Target, a thioesterase domain-containing protein from Dothideomycetes (possibly one domain of it): MSFPHSLTPPSHFTHLPWCASLLSDASWTIVPTSSRTPKPSTEDSFFAETLQSPRTIRGCLPQHTAPDPTSDPPIREVRILLDLGDGLNGYPHTAHGGLVATLLDEAVGLLLAINMRFRPKEARSKETETGINFFTAYLNISYKAPLMTPGVVLARAGVEKVEGRKRWFWARLEDGRGLVFASAEALFVEARPKL

Starting design, an 85-residue minibinder: SEDDMLEVLIETEDGSLITVWVDSKGNVYIGAEAKDLPMPVFIFKKQKKIRRRIKKLLKERPDLSPEELAEEIRKIVYEVLKEKD

Computed backbone of the complex, before any changes:
């Protein structure tokens, strides 16, 4: 077996009709993320260990849109269903603003990671000195409404613009039914490949 | 959250992993971790057909054990991914 599987199953969310609708939509494909798999190197320990517990993030189920091979990047949008516990709060019953920022950053990071698989082999970064493929240049966040916990939320991210090694993204954290908790604009810069 | 859900893992010839979930009501959910671009394009184009064939299987063969159902689902996925459009 080449790939261990550790996704939150759809049943974690499908008791909520709006989640069931998202997960059954054939215009989207469920995609695992390795960031939720603990690793001996401590890579991903933030999401795979610290933020993966009954009181923190209790479920995580990402999707992406259909790839377009003629587009750069081929996958232009992701969304993540997230079950948030009450161990994530700043104000009472309210998710900490830093966690909100973390979830927005995670959504953009997932979109980047998925698309890295589909770049030409000669363009893929195999090793940088640090192992980093992209840097966050900035993440500009507008907070619009408090995110109450516990609860299920939707993180979304999409491509705004691509210029060379620069990638601009939008992101949103939503209740999945029209309320936006926060939005972000992000710029990520691709690390130079080793020669 | 309390529904039993059949989970079927399919490794494709190129090393991609496809996951099919089926709940007790017959709803089908599909996920994929592709090794390279052709596989997610194929899965997207074929998703509706895969779901339709699995739903037909569930209607026609309610007698199958979970292990038998998983094997039939694997066959469906492999067959559909090899078909020409």
């Amino acid at each position: 077996m080449s790939f261990p599987h550790s996704l939150t199953p759809p049943s974690h969310f499908t008791h909520l009709p709006w989640c069931a609708s998202l997960l059954s939509d054939a215009s989207w494909t469920i995609v695992p993320t390795s960031s939720r798999t603990p690793k001996p190197s401590t890579e991903d320990s933030f999401f795979a260990e610290t933020l993966q517990s009954p009181r923190t993030i209790r479920g995580c189920l990402p999707q992406h849109t259909a790839p377009d091979p003629t587009s750069d990047p081929p996958i232009r949008e992701v969304r993540i269903l997230l079950d948030l516990g009450d161990g994530l709060n700043g104000y009472p019953h309210t998710a900490h603003g830093g966690l909100v920022a973390t979830l927005l950053d995670e959504a953009v990071g997932l979109l980047l990671a998925i698309n890295m698989r589909f770049r030409p082999k000669e363009a893929r970064s195999k090793e940088t000195e640090t192992g980093i493929n992209f840097f966050t240049a900035y993440l500009n966040i507008s907070y619009k409404a408090p995110l109450m916990t516990p609860g299920v939320v939707l993180a979304r991210a999409g491509v705004e613009k691509v210029e060379g090694r620069k990638r601009w993204f939008w992101a949103r954290l939503e209740d999945g039914r029209g309320l936006v908790f926060a939005s972000a604009e992000a710029l990520f810069v691709e690390a130079r490949p080793k020669l | 959250s309390e529904d039993d859900m059949l989970e079927v893992l399919i490794e494709t010839e190129d090393g991609s992993l496809i996951t099919v979930w089926v709940d007790s009501k017959g709803n089908v959910y599909i996920g994929a971790e592709a090794k390279d671009l052709p596989m997610p394009v194929f899965i997207f184009k074929k998703q509706k057909k895969i779901r339709r064939r699995i739903k037909k299987l569930l209607k026609e063969r309610p007698d199958l054990s979970p292990e038998e159902l998983a094997e039939e689902i694997r066959k469906i996925v492999y067959e559909v991914l090899k078909e020409k459009d």

The binder's third strand pairs with the backbone of target I30. On one side, binder M5, W21 and Y29 gather around target P10. On the other, the binder's first helix runs along the target's loops, from F118, P69 and P67 to A26. All structures and binding effects here are computed, not measured.

Q: What does K to R at binder position 35 do?

A: Predicted binding is unchanged. This loop residue keeps its positive charge but leaves target F3 and only grazes target R117, suggesting that its F3 contact matters little.

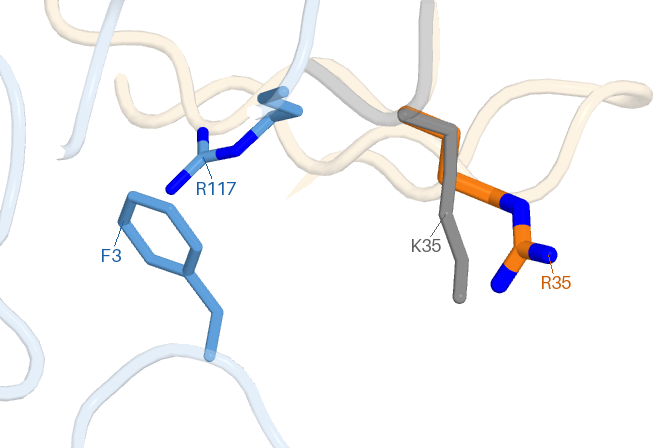
K to R at position 35 near target F3 and R117, with the old side chain gray, the new one orange and target residues blue. Throughout, dashed lines are the polar contacts of just the one model drawn; a bond that most other predictions lack is treated as absent in the text.

Q: What about G to I at position 15, G to N at 31 and K to D at 35?

A: The predicted effect is strongly negative, and no reliable complex emerges. Binder G15 originally skims target F3, and G31 skims target T29 and I30. Side chains may not fit at these strand glycines, but the three replacements cannot be separated.

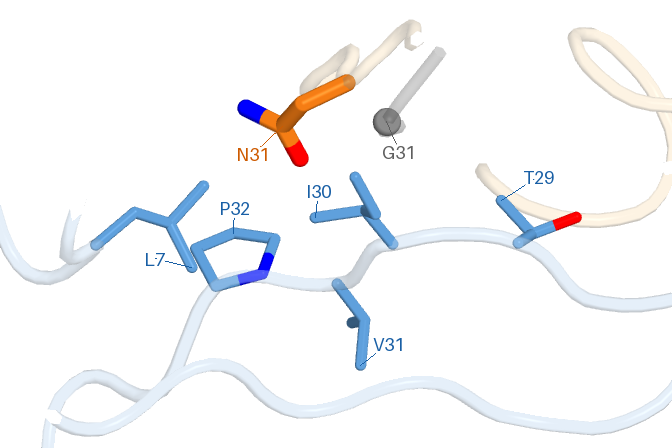
G to N at position 31, with target L7, T29, I30, V31 and P32.

Q: How do I to Q at position 30 and F to T at 44 fare?

A: Predicted binding is greatly reduced, leaving the binder's placement uncertain. In the running best, position 30 pairs with the target's backbone and F44 rests against target S27, A66 and P67. Threonine probably cannot cover that surface, though the glutamine may also contribute.

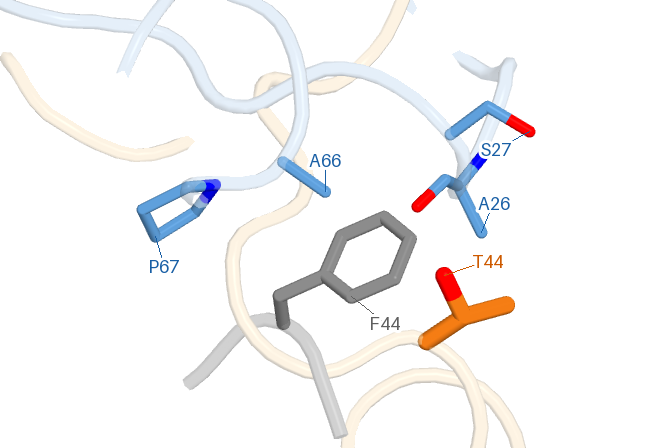
F to T at position 44, overlaid on the earlier pose, with target A26, S27, A66 and P67.

Q: What follows from Y to D at position 29, I to L at 30 and D to V at 36?

A: Predicted binding is sharply reduced, with no dependable pose. The trial removes the binder ring covering target P10, T14, L23 and S24, alters the pairing strand and gives up a salt bridge to target R124. A charge on that largely nonpolar patch is a plausible cause, though untested alone.

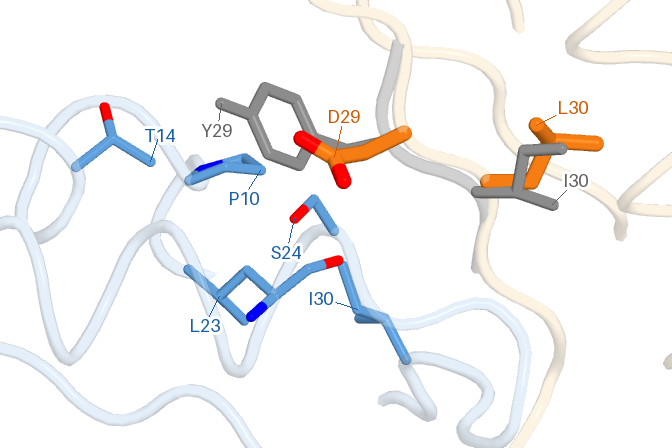
Y to D at position 29 and I to L at 30, overlaid on the earlier pose, with target P10, T14, L23, S24 and I30.

Q: What comes of K to Q at position 35 and R to M at 51?

A: Predicted binding is improved, and both enter the running best. Binder Q35 has no lasting target contact. On the first helix, M51 settles against target S24 and A26, which arginine only brushed. An uncharged, flexible chain may suit these small residues, although either replacement could explain the gain.

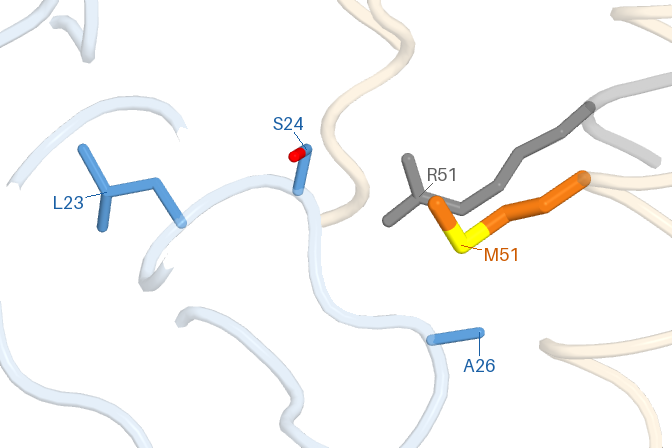
R to M at position 51, with target L23, S24 and A26.

Q: What does I to F at position 30 do?

A: The predicted effect is positive, and the replacement is kept. Binder F30 preserves the backbone pairing with target I30 and adds contact with target T29, plausibly through its broader ring. Binder K48 also gains a hydrogen bond to target S27.

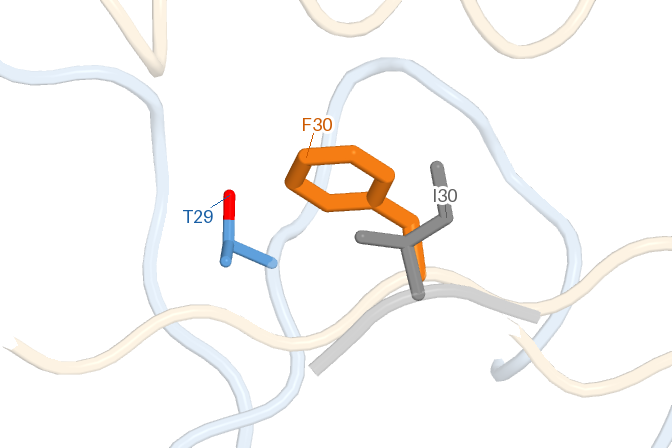
I to F at position 30, beside target T29.

Q: How about E to D at position 2 and L to T at 9?

A: Predicted binding is unchanged, so neither is kept. Position 2 makes no consistent target contact either way, and binder T9, in the first strand, just reaches target S2.

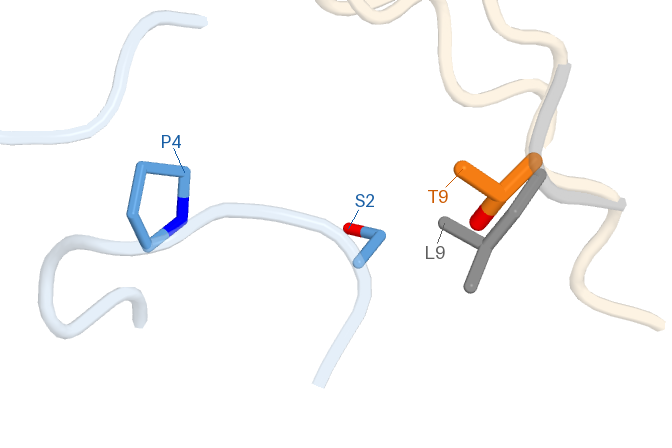
L to T at position 9, with target S2 and P4.

Q: What happens with A to I at position 32, E to L at 33 and Y to N at 78?

A: The running best stands, with predicted binding unchanged. Binder I32 adds contact with target T29, position 33 shifts from target F3 and P32 to P4 and L7, and position 78 stays off the interface. Losses elsewhere, including the bond from binder K48 to target S27, may offset any gain.

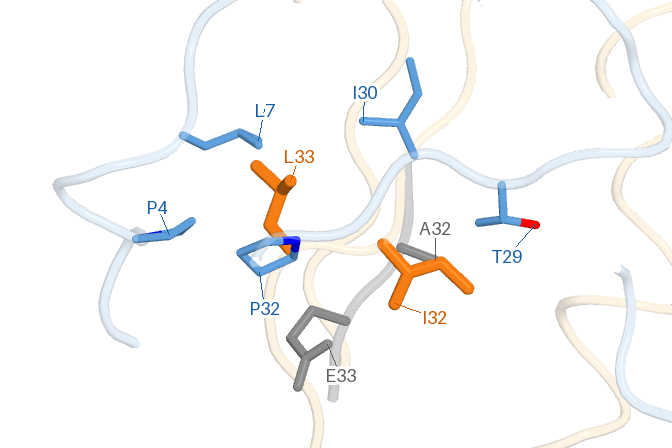
A to I at position 32 and E to L at 33, the old binder overlaid on the new pose, with target P4, L7, T29, I30 and P32.

Q: How do E to Y at position 7 and P to V at 38 fare?

A: Predicted binding is reduced, and both are dropped. Binder Y7 scarcely meets target F3. V38 loses proline's contact with target F118, and neighboring M39 loses a backbone hydrogen bond to target R117. Proline may help shape the start of this helix, but its role is not isolated.

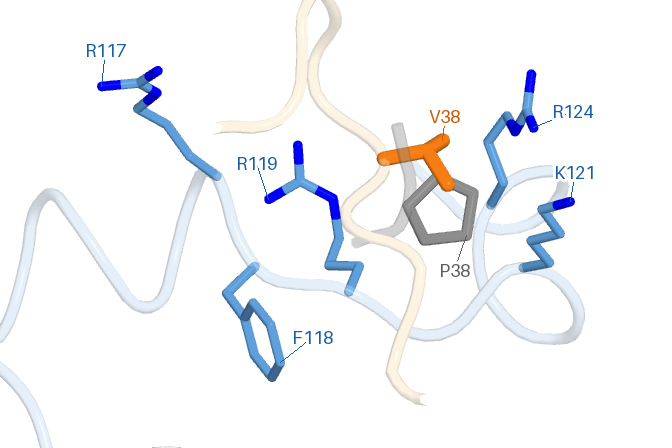
P to V at position 38, with target R117, F118, R119, K121 and R124.

Q: What does E to D at position 2 do alone?

A: It leaves predicted binding unchanged and is set aside. The shorter acid now touches target S11, with no evident benefit.

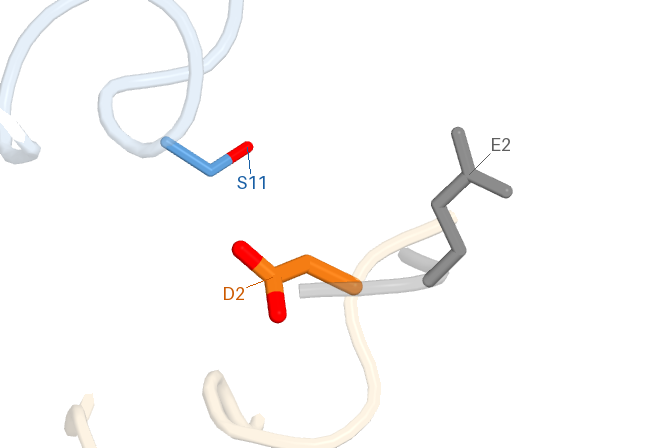
E to D at position 2, beside target S11.

Q: What about L to T at position 9, A to I at 32 and P to L at 40?

A: Predicted binding is improved, and all three are carried forward. Binder T9 skims target S2 and F3, while I32 meets target T29 and keeps the backbone pairing. L40 reaches target H64, P67 and F118, where proline had no stable contact. Leucine suits these rings and favors a helix. T9 and I32 each appeared in neutral trials, which hints at position 40 without proving it.

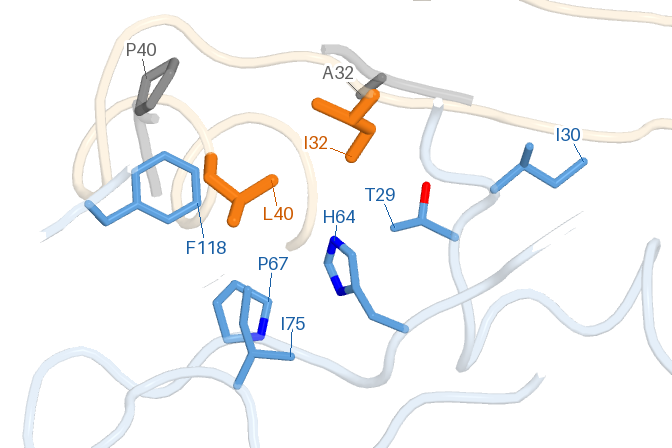
A to I at position 32 and P to L at 40, with target T29, I30, H64, P67, I75 and F118.

Q: What follows from L to D at position 40?

A: Predicted binding is unchanged, and leucine stays. Aspartate loses target P67 but still touches F118 and hydrogen-bonds to H64. A polar bond can apparently stand in for some nonpolar contact here.

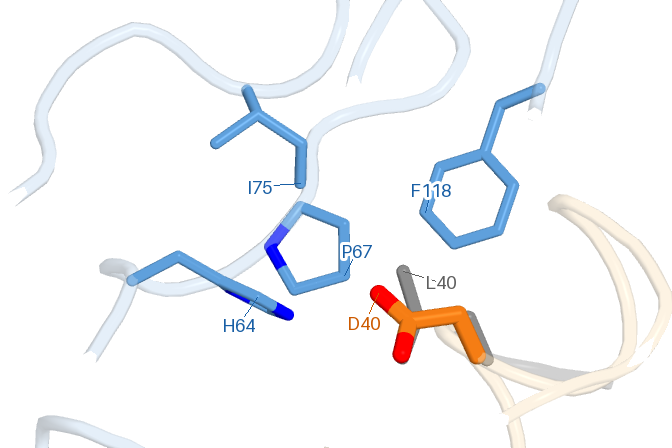
L to D at position 40, with target H64, P67, I75 and F118.

Q: What does E to D at position 2 do in this running best?

A: The predicted effect is neutral, so glutamate remains. Both acids only graze target S11.

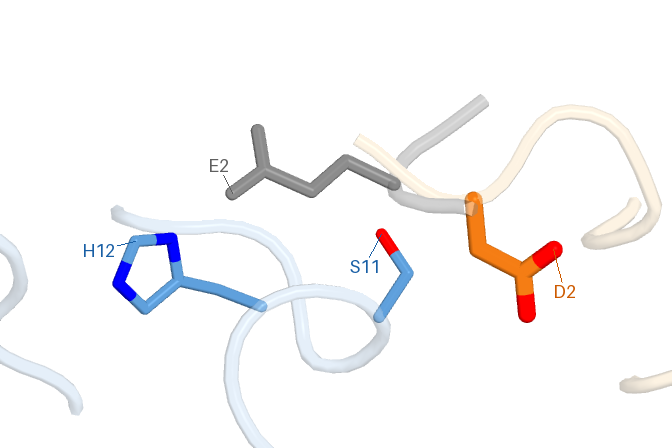
E to D at position 2, with target S11 and H12.

Q: How about E to V at position 2 and L to A at 37?

A: Predicted binding is unchanged, and neither is adopted. Binder V2 loses the faint touch on target S11. A37 gives up target P69 and P74 but keeps F118 and meets R117. New contacts from binder V41, F44 and Q47 may compensate.

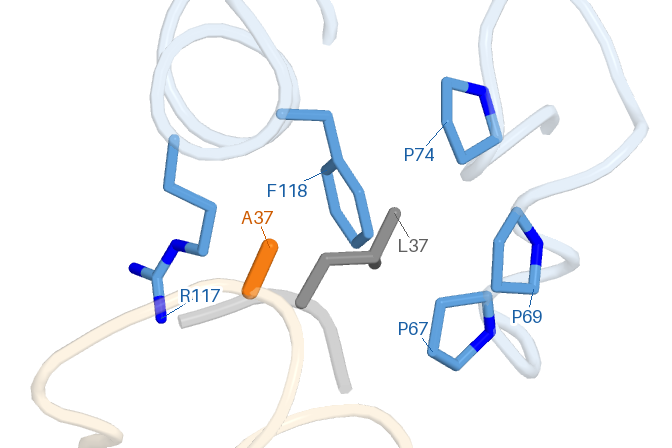
L to A at position 37, with target P67, P69, P74, R117 and F118.

Q: What comes of E to L at position 33, L to V at 37 and V to A at 41?

A: The predicted effect is neutral, and the running best holds. Binder L33 and V37 keep their predecessors' partners, while A41 retains target P69 but loses P67. Smaller side chains seem tolerated on this stretch of helix.

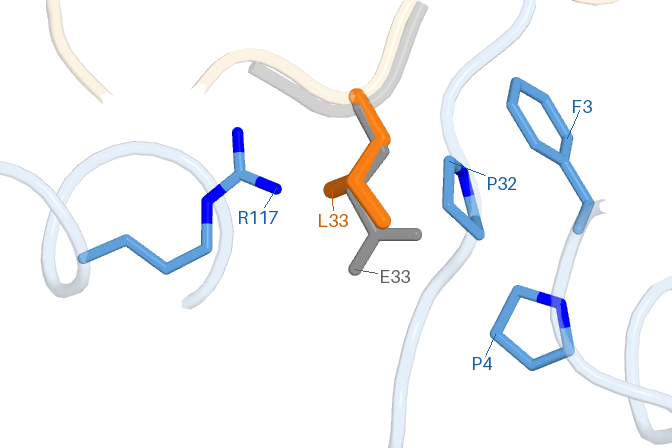
E to L at position 33, with target F3, P4, P32 and R117.

Q: What happens with E to V at position 11, E to Q at 33 and L to T at 40?

A: Predicted binding is unchanged, so none is retained. Position 11 stays off the interface. Binder Q33 keeps target P32 but loses F3, and T40 keeps target P67 and F118 but loses H64. As with aspartate, position 40 appears not to require leucine.

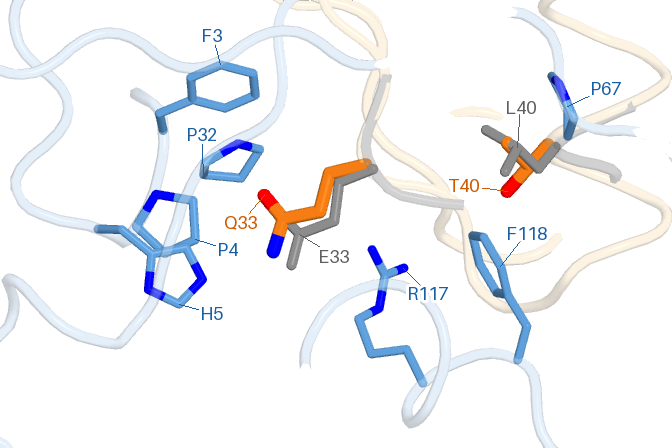
E to Q at position 33 and L to T at 40, with target F3, P4, H5, P32, P67, R117 and F118.

Q: How do I to K at position 32 and Q to K at 47 fare?

A: The predicted effect is strongly negative, and both are discarded. Binder K32 keeps isoleucine's contacts. K47 still bonds to the backbone of target W28 but loses the bonds to A26 and T29, and binder K48 and M51 lose their hold around target A26. Unlike glutamine, lysine's side chain cannot accept hydrogen bonds, which may explain this, though the charge at 32 could also hurt.

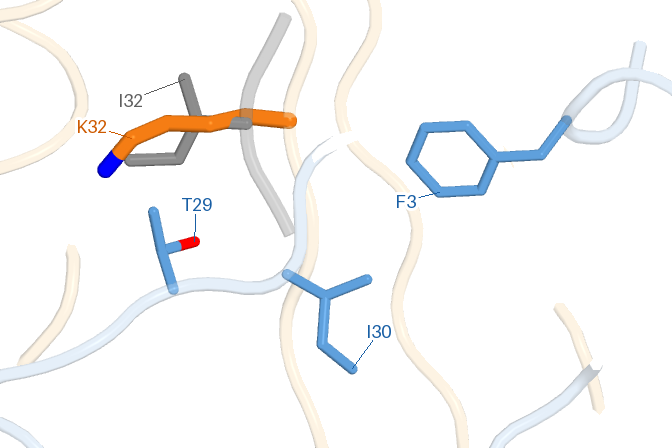
I to K at position 32, with target F3, T29 and I30.

The best design overall carries T9, F30, I32, Q35, L40 and M51, and its predicted binding is greatly improved over the start: SEDDMLEVTIETEDGSLITVWVDSKGNVYFGIEAQDLPMLVFIFKKQKKIMRRIKKLLKERPDLSPEELAEEIRKIVYEVLKEKD

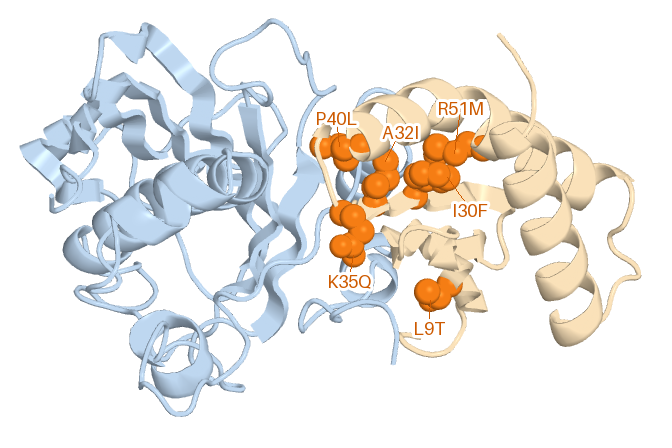
The final complex, target pale blue and binder pale orange, with side chains that differ from the start as orange spheres.

Against this target, the predictions favor a strand that pairs with target I30 through binder positions 30 and 32. Phenylalanine at 30 is the one improving replacement shown alone. Aromatic binder residues flank this strand, with W21 and Y29 around target P10, and F44 over target S27 to T29 and T65 to P67.

Along the helix, the favored design has glutamine at 47 bonding to target A26, W28 and T29, and methionine at 51 against target S24 and A26. Position 40 accepts leucine, aspartate or threonine beside target F118, and positions 2, 33, 37 and 41 also tolerate change.

The predictions disfavor combinations that remove the rings at 29 or 44, fill the glycines at 15 and 31, replace proline at 38, or put lysines at 32 and 47. Each of these warnings rests on a trial with several replacements, so the individual causes remain uncertain.